Q: The target is immunity protein Imm1 from Clostridiaceae: MDFSSLVLMEKDIKTNQFIKEMGSFAVNEGAEYITKFYYDGEKVNIFFDTNRDVEEWEFYAIYDLFDGSAFEENGFILEEVDDEYNPTWVLKFDYIEEHNKMEEKIQLACEIIEEEMNKVFENIKNKEEEYKE

The starting minibinder is: NNEFLFGSVRDAVEYLADYLNYLAKKNPDNPIIKELYEEAMGLVEDPDSTKEEFEELYDKVKEFKKTADEMAQIALAVFLYLVKQVLKRM

Predicted complex (target, then binder):
Amino acid sequence: MDFSSLVLMEKDIKTNQFIKEMGSFAVNEGAEYITKFYYDGEKVNIFFDTNRDVEEWEFYAIYDLFDGSAFEENGFILEEVDDEYNPTWVLKFDYIEEHNKMEEKIQLACEIIEEEMNKVFENIKNKEEEYKE
Amino acid sequence: NNEFLFGSVRDAVEYLADYLNYLAKKNPDNPIIKELYEEAMGLVEDPDSTKEEFEELYDKVKEFKKTADEMAQIALAVFLYLVKQVLKRM
């Protein structure tokens, strides 16, 4: 892994500007998929994508086959993010005051991201003709 | 949102620019920070921006980071890493 932590900034939704540095939190494998990380005043938001550019058929296959159930089972809200070049999702969860518990939650997100990304890339390997248009 | 070429790098640079904007407001006596912010947003908003221009901005912010305070250095390293990951894909 190329880096060991992420910085959590608070974003003011009214102005769409960062207003506070909330802290730095350790990450683990799977963090390479993360593209943005901020607190919106209500939820912590973790954005992640495919960590590579995908072909058009892959775009549809990945969104169709990506299994988000493990995120929901572990207390994350998972949403697809529209209007991105590559498949992108956002995880949301309530802010956690205790630093080590916040780190554990973020690291759990990284682990599930890595596992589910590996699975979806494997599952699409024979799907090109099905999703090609 | 990202209708232009290099949509992923534009998103990463805009995210870095959001931090530069925050840092510029905290350090109004240092005009270099606002200038970097404005350069970053100029590249994001210009449909003709090239990979080399994004790389040049990356290098300028990386050089600026060396002179920033400890907290800003830690944060800039994270934002720069995210840009670097996307630049590698280009």
């Amino acid at each position: 892994m190329d880096f060991s932590s992420l910085v959590l900034m608070e974003k003011d939704i009214k102005t769409n500007q960062f207003i506070k540095e909330m802290g730095s939190f350790a990450v683990n494998e799977g963090a390479e998929y993360i593209t943005k990380f901020y607190y919106d005043g209500e939820k912590v938001n973790i954005f992640f994508d495919t960590n590579r550019d995908v072909e058009e058929w892959e775009f549809y296959a990945i969104y169709d086959l990506f299994d988000g159930s493990a995120f929901e089972e572990n207390g994350f809200i998972l949403e697809e993010v529209d209007d991105e070049y590559n498949p992108t999702w956002v995880l949301k969860f309530d802010y956690i005051e205790e630093h080590n518990k916040m780190e554990e939650k973020i690291q759990l997100a990284c682990e599930i991201i890595e596992e589910e990304m590996n699975k979806v890339f494997e599952n699409i390997k024979n799907k090109e003709e099905e999703y090609k248009e | 949102n990202n209708e232009f070429l290099f949509g992923s790098v534009r998103d990463a640079v805009e995210y870095l620019a959001d931090y530069l904007n925050y840092l510029a407001k905290k350090n109004p006596d240092n005009p270099i920070i606002k200038e970097l912010y404005e350069e970053a947003m100029g590249l994001v908003e210009d449909p003709d921006s090239t990979k080399e221009e994004f790389e040049e901005l990356y290098d300028k912010v990386k050089e600026f980071k060396k002179t920033a305070d400890e907290m800003a250095q830690i944060a800039l390293a994270v934002f720069l890493y995210l840009v670097k990951q996307v630049l590698k894909r280009m």

A: Every structure and binding effect discussed here is computed rather than measured.

Q: Would the binder mutation K25->L tighten or loosen the grip on the target?

A: Neither, the model suggests. On the binder's helix 1, lysine hydrogen-bonds to target Q17, which leucine only grazes. That bond seems to add little, and the starting design remains the baseline.

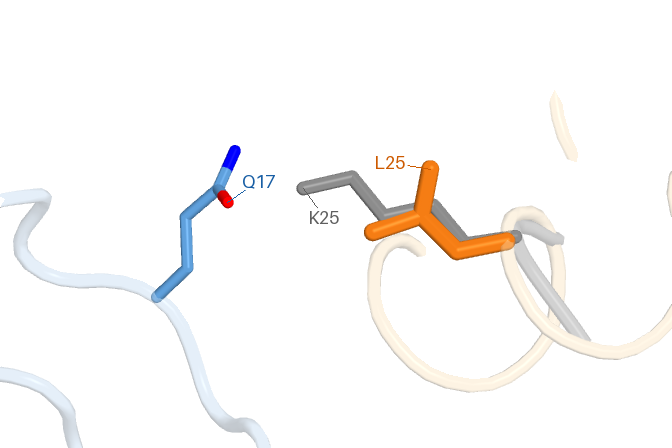
K25->L beside target Q17, with the old side chain gray, the new one orange and target residues blue. Throughout, dashed lines are the polar contacts of just the one model drawn; the text counts only contacts that most of the models share.

Q: Hypothetically, would D18->T make binding worse or better?

A: Better, as predicted. Both side chains rest against target F18 from helix 1, but threonine is uncharged and has a methyl group, which may suit an aromatic neighbor. On helix 4, binder M71 picks up target V7 and S24, and binder I74 picks up target S5, while binder V78 leaves target V7. The gain may therefore be partly indirect. T18 joins the baseline.

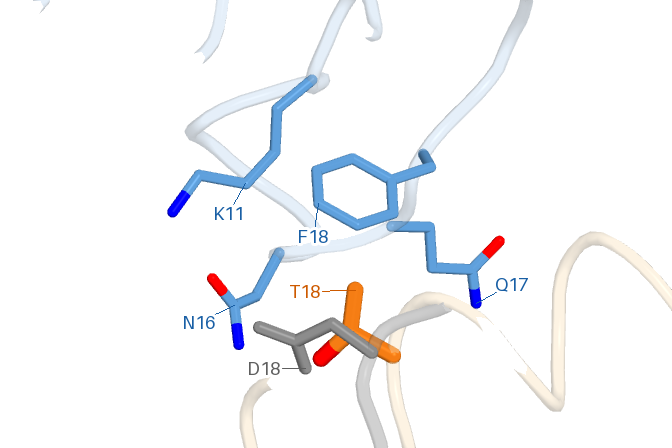
D18->T with target K11, N16, Q17 and F18.

Q: Is Y19->V a neutral change as far as binding goes?

A: No, it's predicted to be very detrimental. This helix 1 tyrosine lies against target M9 and F18, whereas valine reaches only F18. Binder F79 also loses target F18, although binder N21 gains a hydrogen bond to target Q17. Valine is probably too small to cover this hydrophobic patch, so Y19 stays.

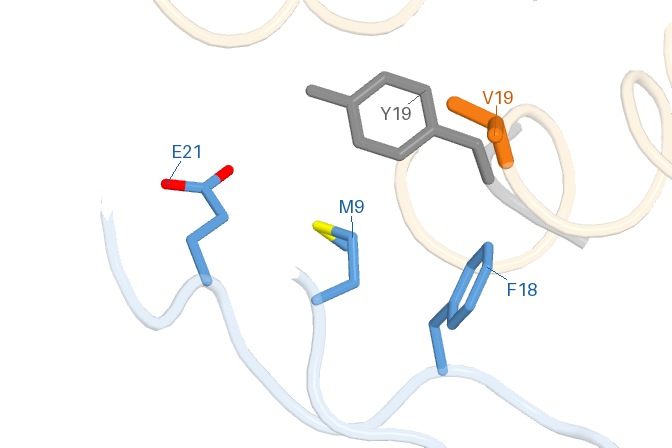
Y19->V with target M9, F18 and E21.

Q: Would M71->Y tighten or loosen the grip?

A: Loosen it, according to the prediction. From helix 4, methionine touches target V7, E21 and S24, and tyrosine keeps only the latter two. A rigid ring may fit against the valine less readily than a flexible chain. The baseline keeps M71.

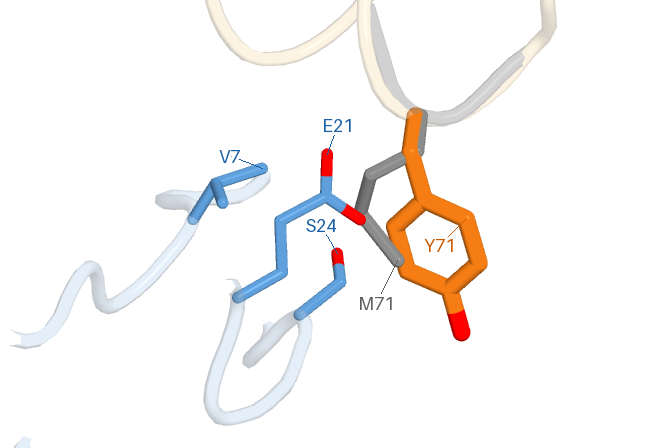
M71->Y with target V7, E21 and S24.

Q: Would S8->M make this a worse binder or a better one?

A: A better one, in the model. The helix 1 serine hardly reaches target Y85, while methionine settles against it, plausibly burying more of the aromatic ring. M8 is carried forward alongside T18.

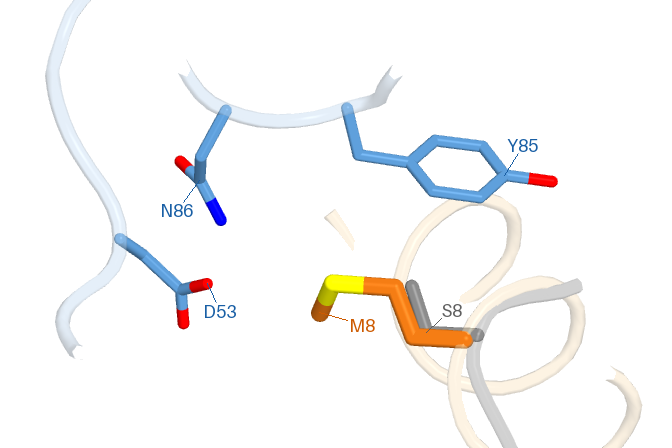
S8->M with target D53, Y85 and N86.

Q: Is A75->I neutral for binding?

A: No, computed binding is far worse. Alanine on helix 4 sits against target V7. Isoleucine keeps that contact and adds target E21, but binder M71 loses target V7 and S24, and binder I74 loses target S5. The extra bulk probably props the helix away from the target's strands. A75 stays.

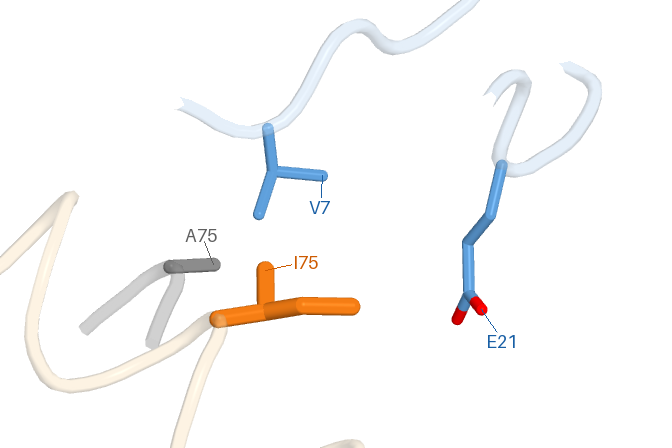
A75->I with target V7 and E21.

Q: At the same position, would A75->F strengthen or weaken the hold?

A: Weaken it greatly, the prediction says. Phenylalanine reaches target V7, M9 and E21. Binder Y19 gains a hydrogen bond to target E21, and binder V78 and F79 meet target V7. Yet binder M71 and I74 lose the same contacts as with isoleucine. Added contacts apparently cannot replace the close fit that alanine allows, and the baseline is unchanged.

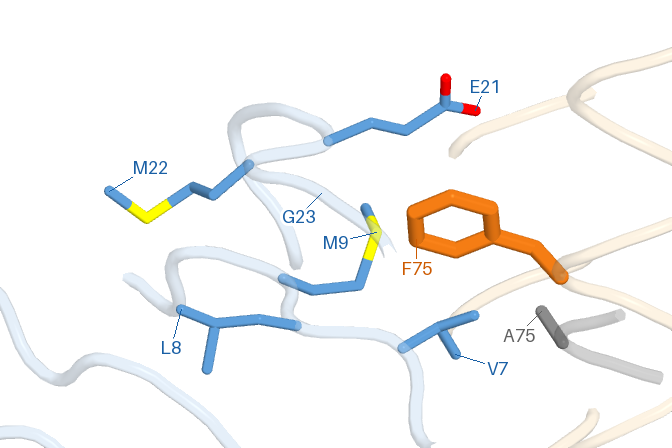
A75->F with target V7, M9, E21 and their neighbors.

Q: Hypothetically, would Y15->L leave binding worse or better?

A: Far worse, as modelled. Tyrosine on helix 1 leans on target F18 and K36 and hydrogen-bonds to the backbone of target F37. Leucine's side chain cannot form that bond, and the binder docks differently, with L15 against target I34 and T35. This suggests that the tyrosine anchors the binder's orientation, though the round cannot separate the ring's role from the hydroxyl's. Y15 is retained.

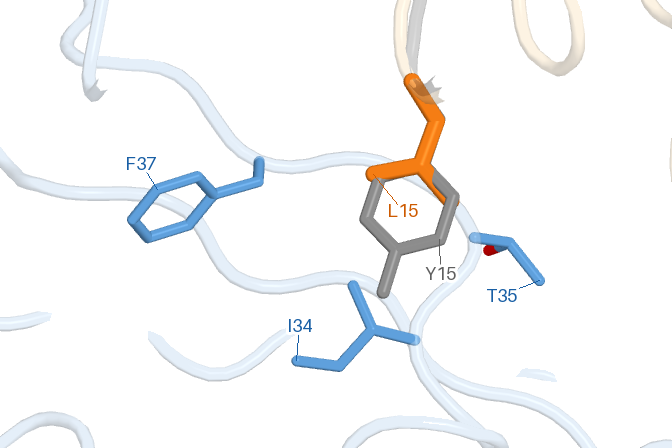
Y15->L with target I34, T35 and F37, the old binder laid onto the new pose.

Q: Is G7->Q a neutral change?

A: Yes, it's expected to be neutral. Glycine on helix 1 only skims target Y85, and glutamine makes fuller contact, but without evident benefit. The baseline keeps G7.

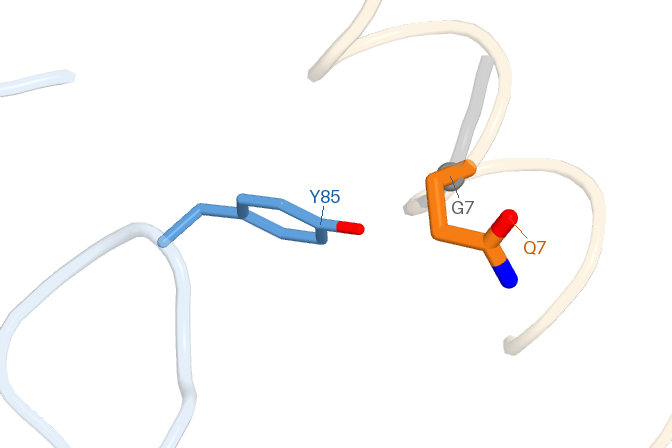
G7->Q beside target Y85.

Q: Would K25->Y tighten or loosen the grip?

A: Likely neither, by the prediction. Tyrosine gives up the hydrogen bond to target Q17 and finds no stable partner, while binder Y22 loses target K20. As with leucine, the bond looks dispensable, but nothing is gained, so K25 stays.

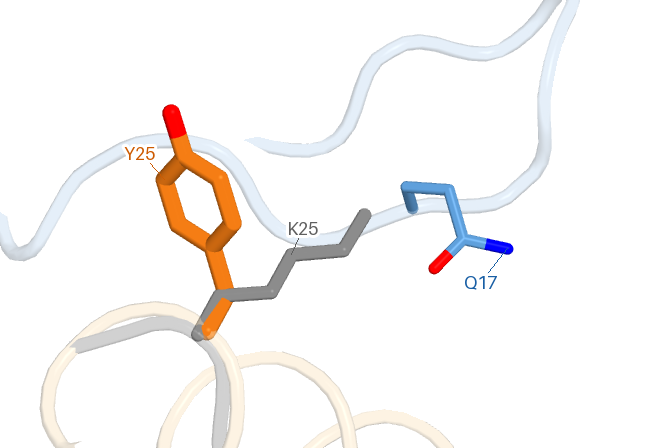
K25->Y beside target Q17.

Q: Would the design bind worse or better with F4->L?

A: Neither better nor worse, in the model. Both side chains lie against target Y85 from helix 1, so a nonpolar contact seems to serve with or without a ring. F4 remains.

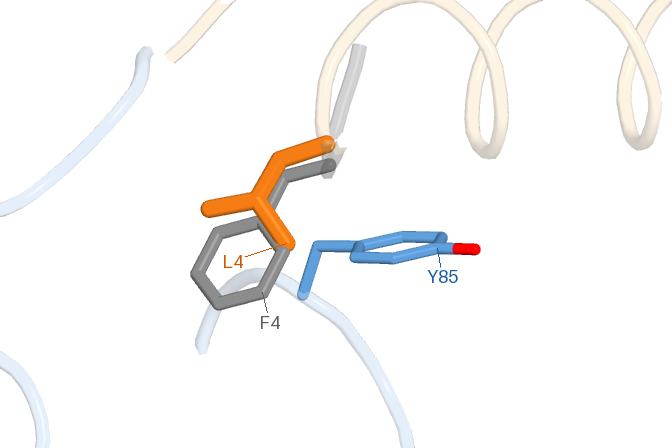
F4->L beside target Y85.

Q: Is M71->E neutral as far as binding goes?

A: No, it's computed to be detrimental. Methionine's packing against target V7, E21 and S24 gives way to a negative charge near that same E21, and binder I74 loses target S5. Repulsion may contribute, but uncharged tyrosine also does worse, so the lost fit against target V7 could be the shared cause. M71 stays.

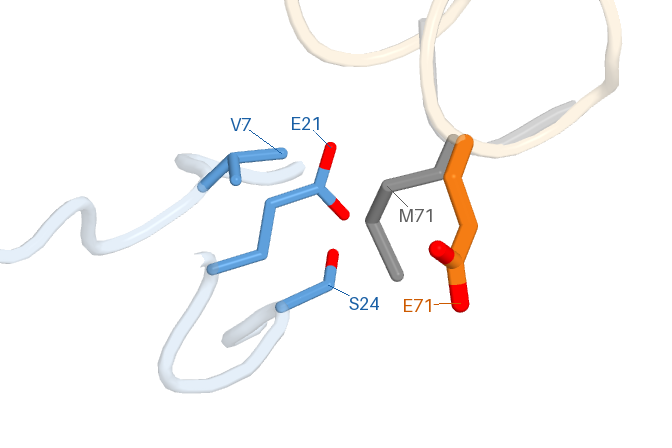
M71->E with target V7, E21 and S24.

Q: Would D11->I tighten or loosen the hold on the target?

A: Loosen it, the model indicates. Aspartate on helix 1 sits near target E84, another negative charge. Isoleucine removes that pairing and touches target Y85, both of which sound favorable, so the contacts don't explain the result. The baseline keeps D11.

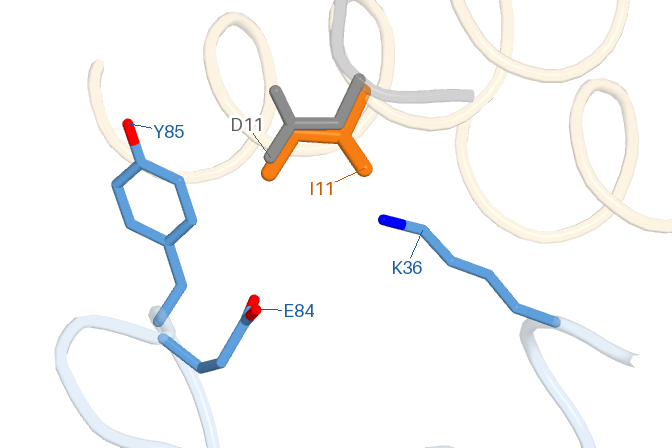
D11->I with target K36, E84 and Y85.

Q: Hypothetically, would V78->H make binding worse or better?

A: Better, by the prediction. Valine on helix 4 contacts target F3 and L6. Histidine keeps both, extends to target I34 and hydrogen-bonds to its backbone. Binder Y81 also gains a hydrogen bond to the backbone of target E32, while leaving target M1. A ring with polar nitrogens plausibly suits a spot where hydrophobic side chains border accessible backbone. H78 enters the baseline.

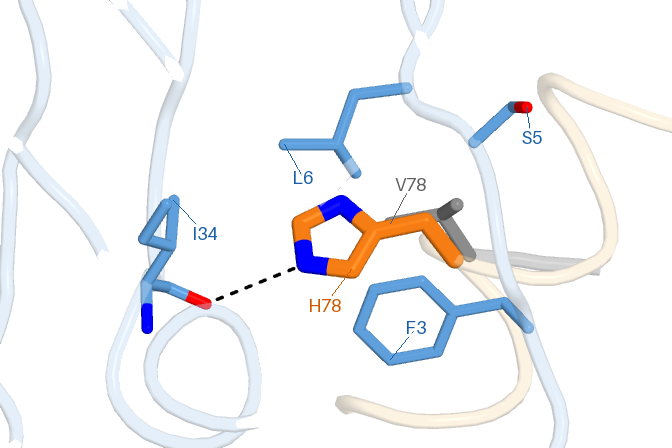
V78->H with target F3, S5, L6 and I34.

Q: Is M8->K a neutral mutation?

A: Yes, neutral for predicted binding. Lysine lies against target Y85 as methionine does, although binder R89 loses target R52. Lysine's long hydrocarbon stem can probably supply the reach that serine lacks. M8 is kept.

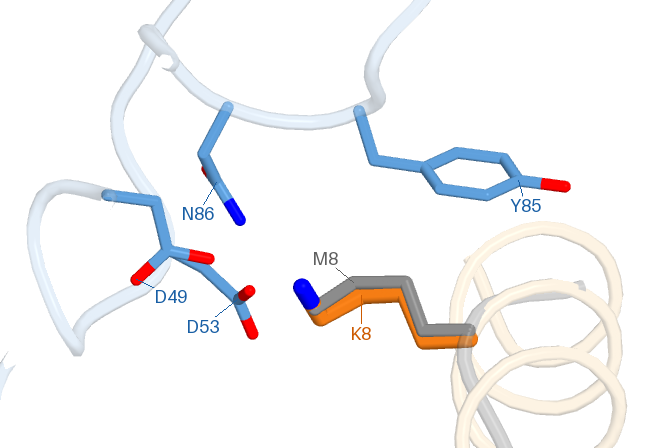
M8->K with target D49, D53, Y85 and N86.

Q: On the current baseline, would G7->Q tighten or loosen the grip?

A: Neither, the model again suggests. Glycine just brushes target Y85, and this time glutamine has no consistent contact with the target. The position seems peripheral, and G7 stays.

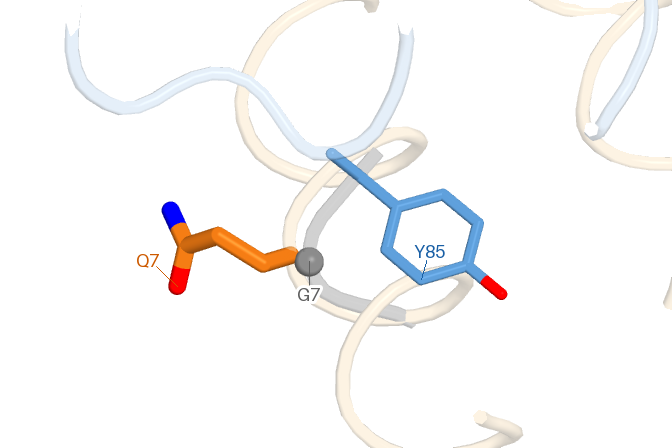
G7->Q shown with target Y85.

Q: Which design ranks best overall?

A: The one carrying S8->M + D18->T + V78->H. It is predicted to bind far better than the start, with a confidently modelled interface. Its sequence is: NNEFLFGMVRDAVEYLATYLNYLAKKNPDNPIIKELYEEAMGLVEDPDSTKEEFEELYDKVKEFKKTADEMAQIALAHFLYLVKQVLKRM

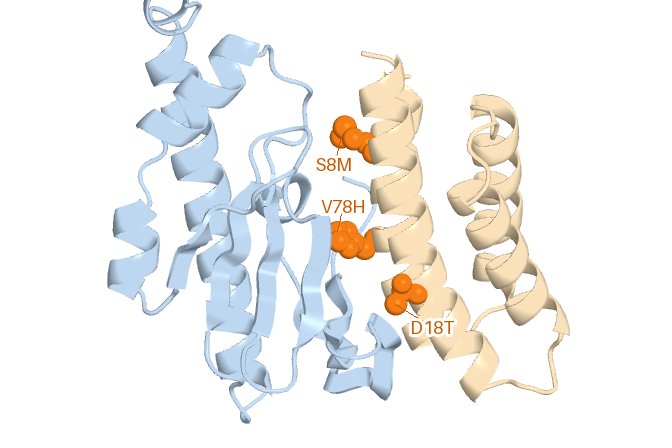
The whole final complex, with the target pale blue, the binder pale orange and the side chains that differ from the start as orange spheres.

Q: What does this target want from a binder?

A: The predictions favor two helices that fit closely against its hydrophobic side chains and hydrogen-bond to its backbone.

On binder helix 1, they favor tyrosines at 15 and 19 and threonine over aspartate at 18, all gathered around target F18, plus a long side chain at 8 to reach target Y85. Binder positions 4, 7 and 25 tolerate the replacements tried.

On helix 4, they favor flexible, nonpolar methionine at 71 and small alanine at 75 against target V7, with histidine at 78 to pack and bond to the backbone of target I34. Binder Y22, I74, F79, Y81, L82 and Q85 also line the modelled interface, and binder R89 forms a salt bridge with target D53, but no round tests those positions.

Above all, the predictions argue against adding bulk at binder position 75 or trading the tyrosines at 15 and 19 for smaller aliphatic residues. They also disfavor tyrosine or glutamate at 71, and isoleucine at 11, even though it removes an apparent charge repulsion.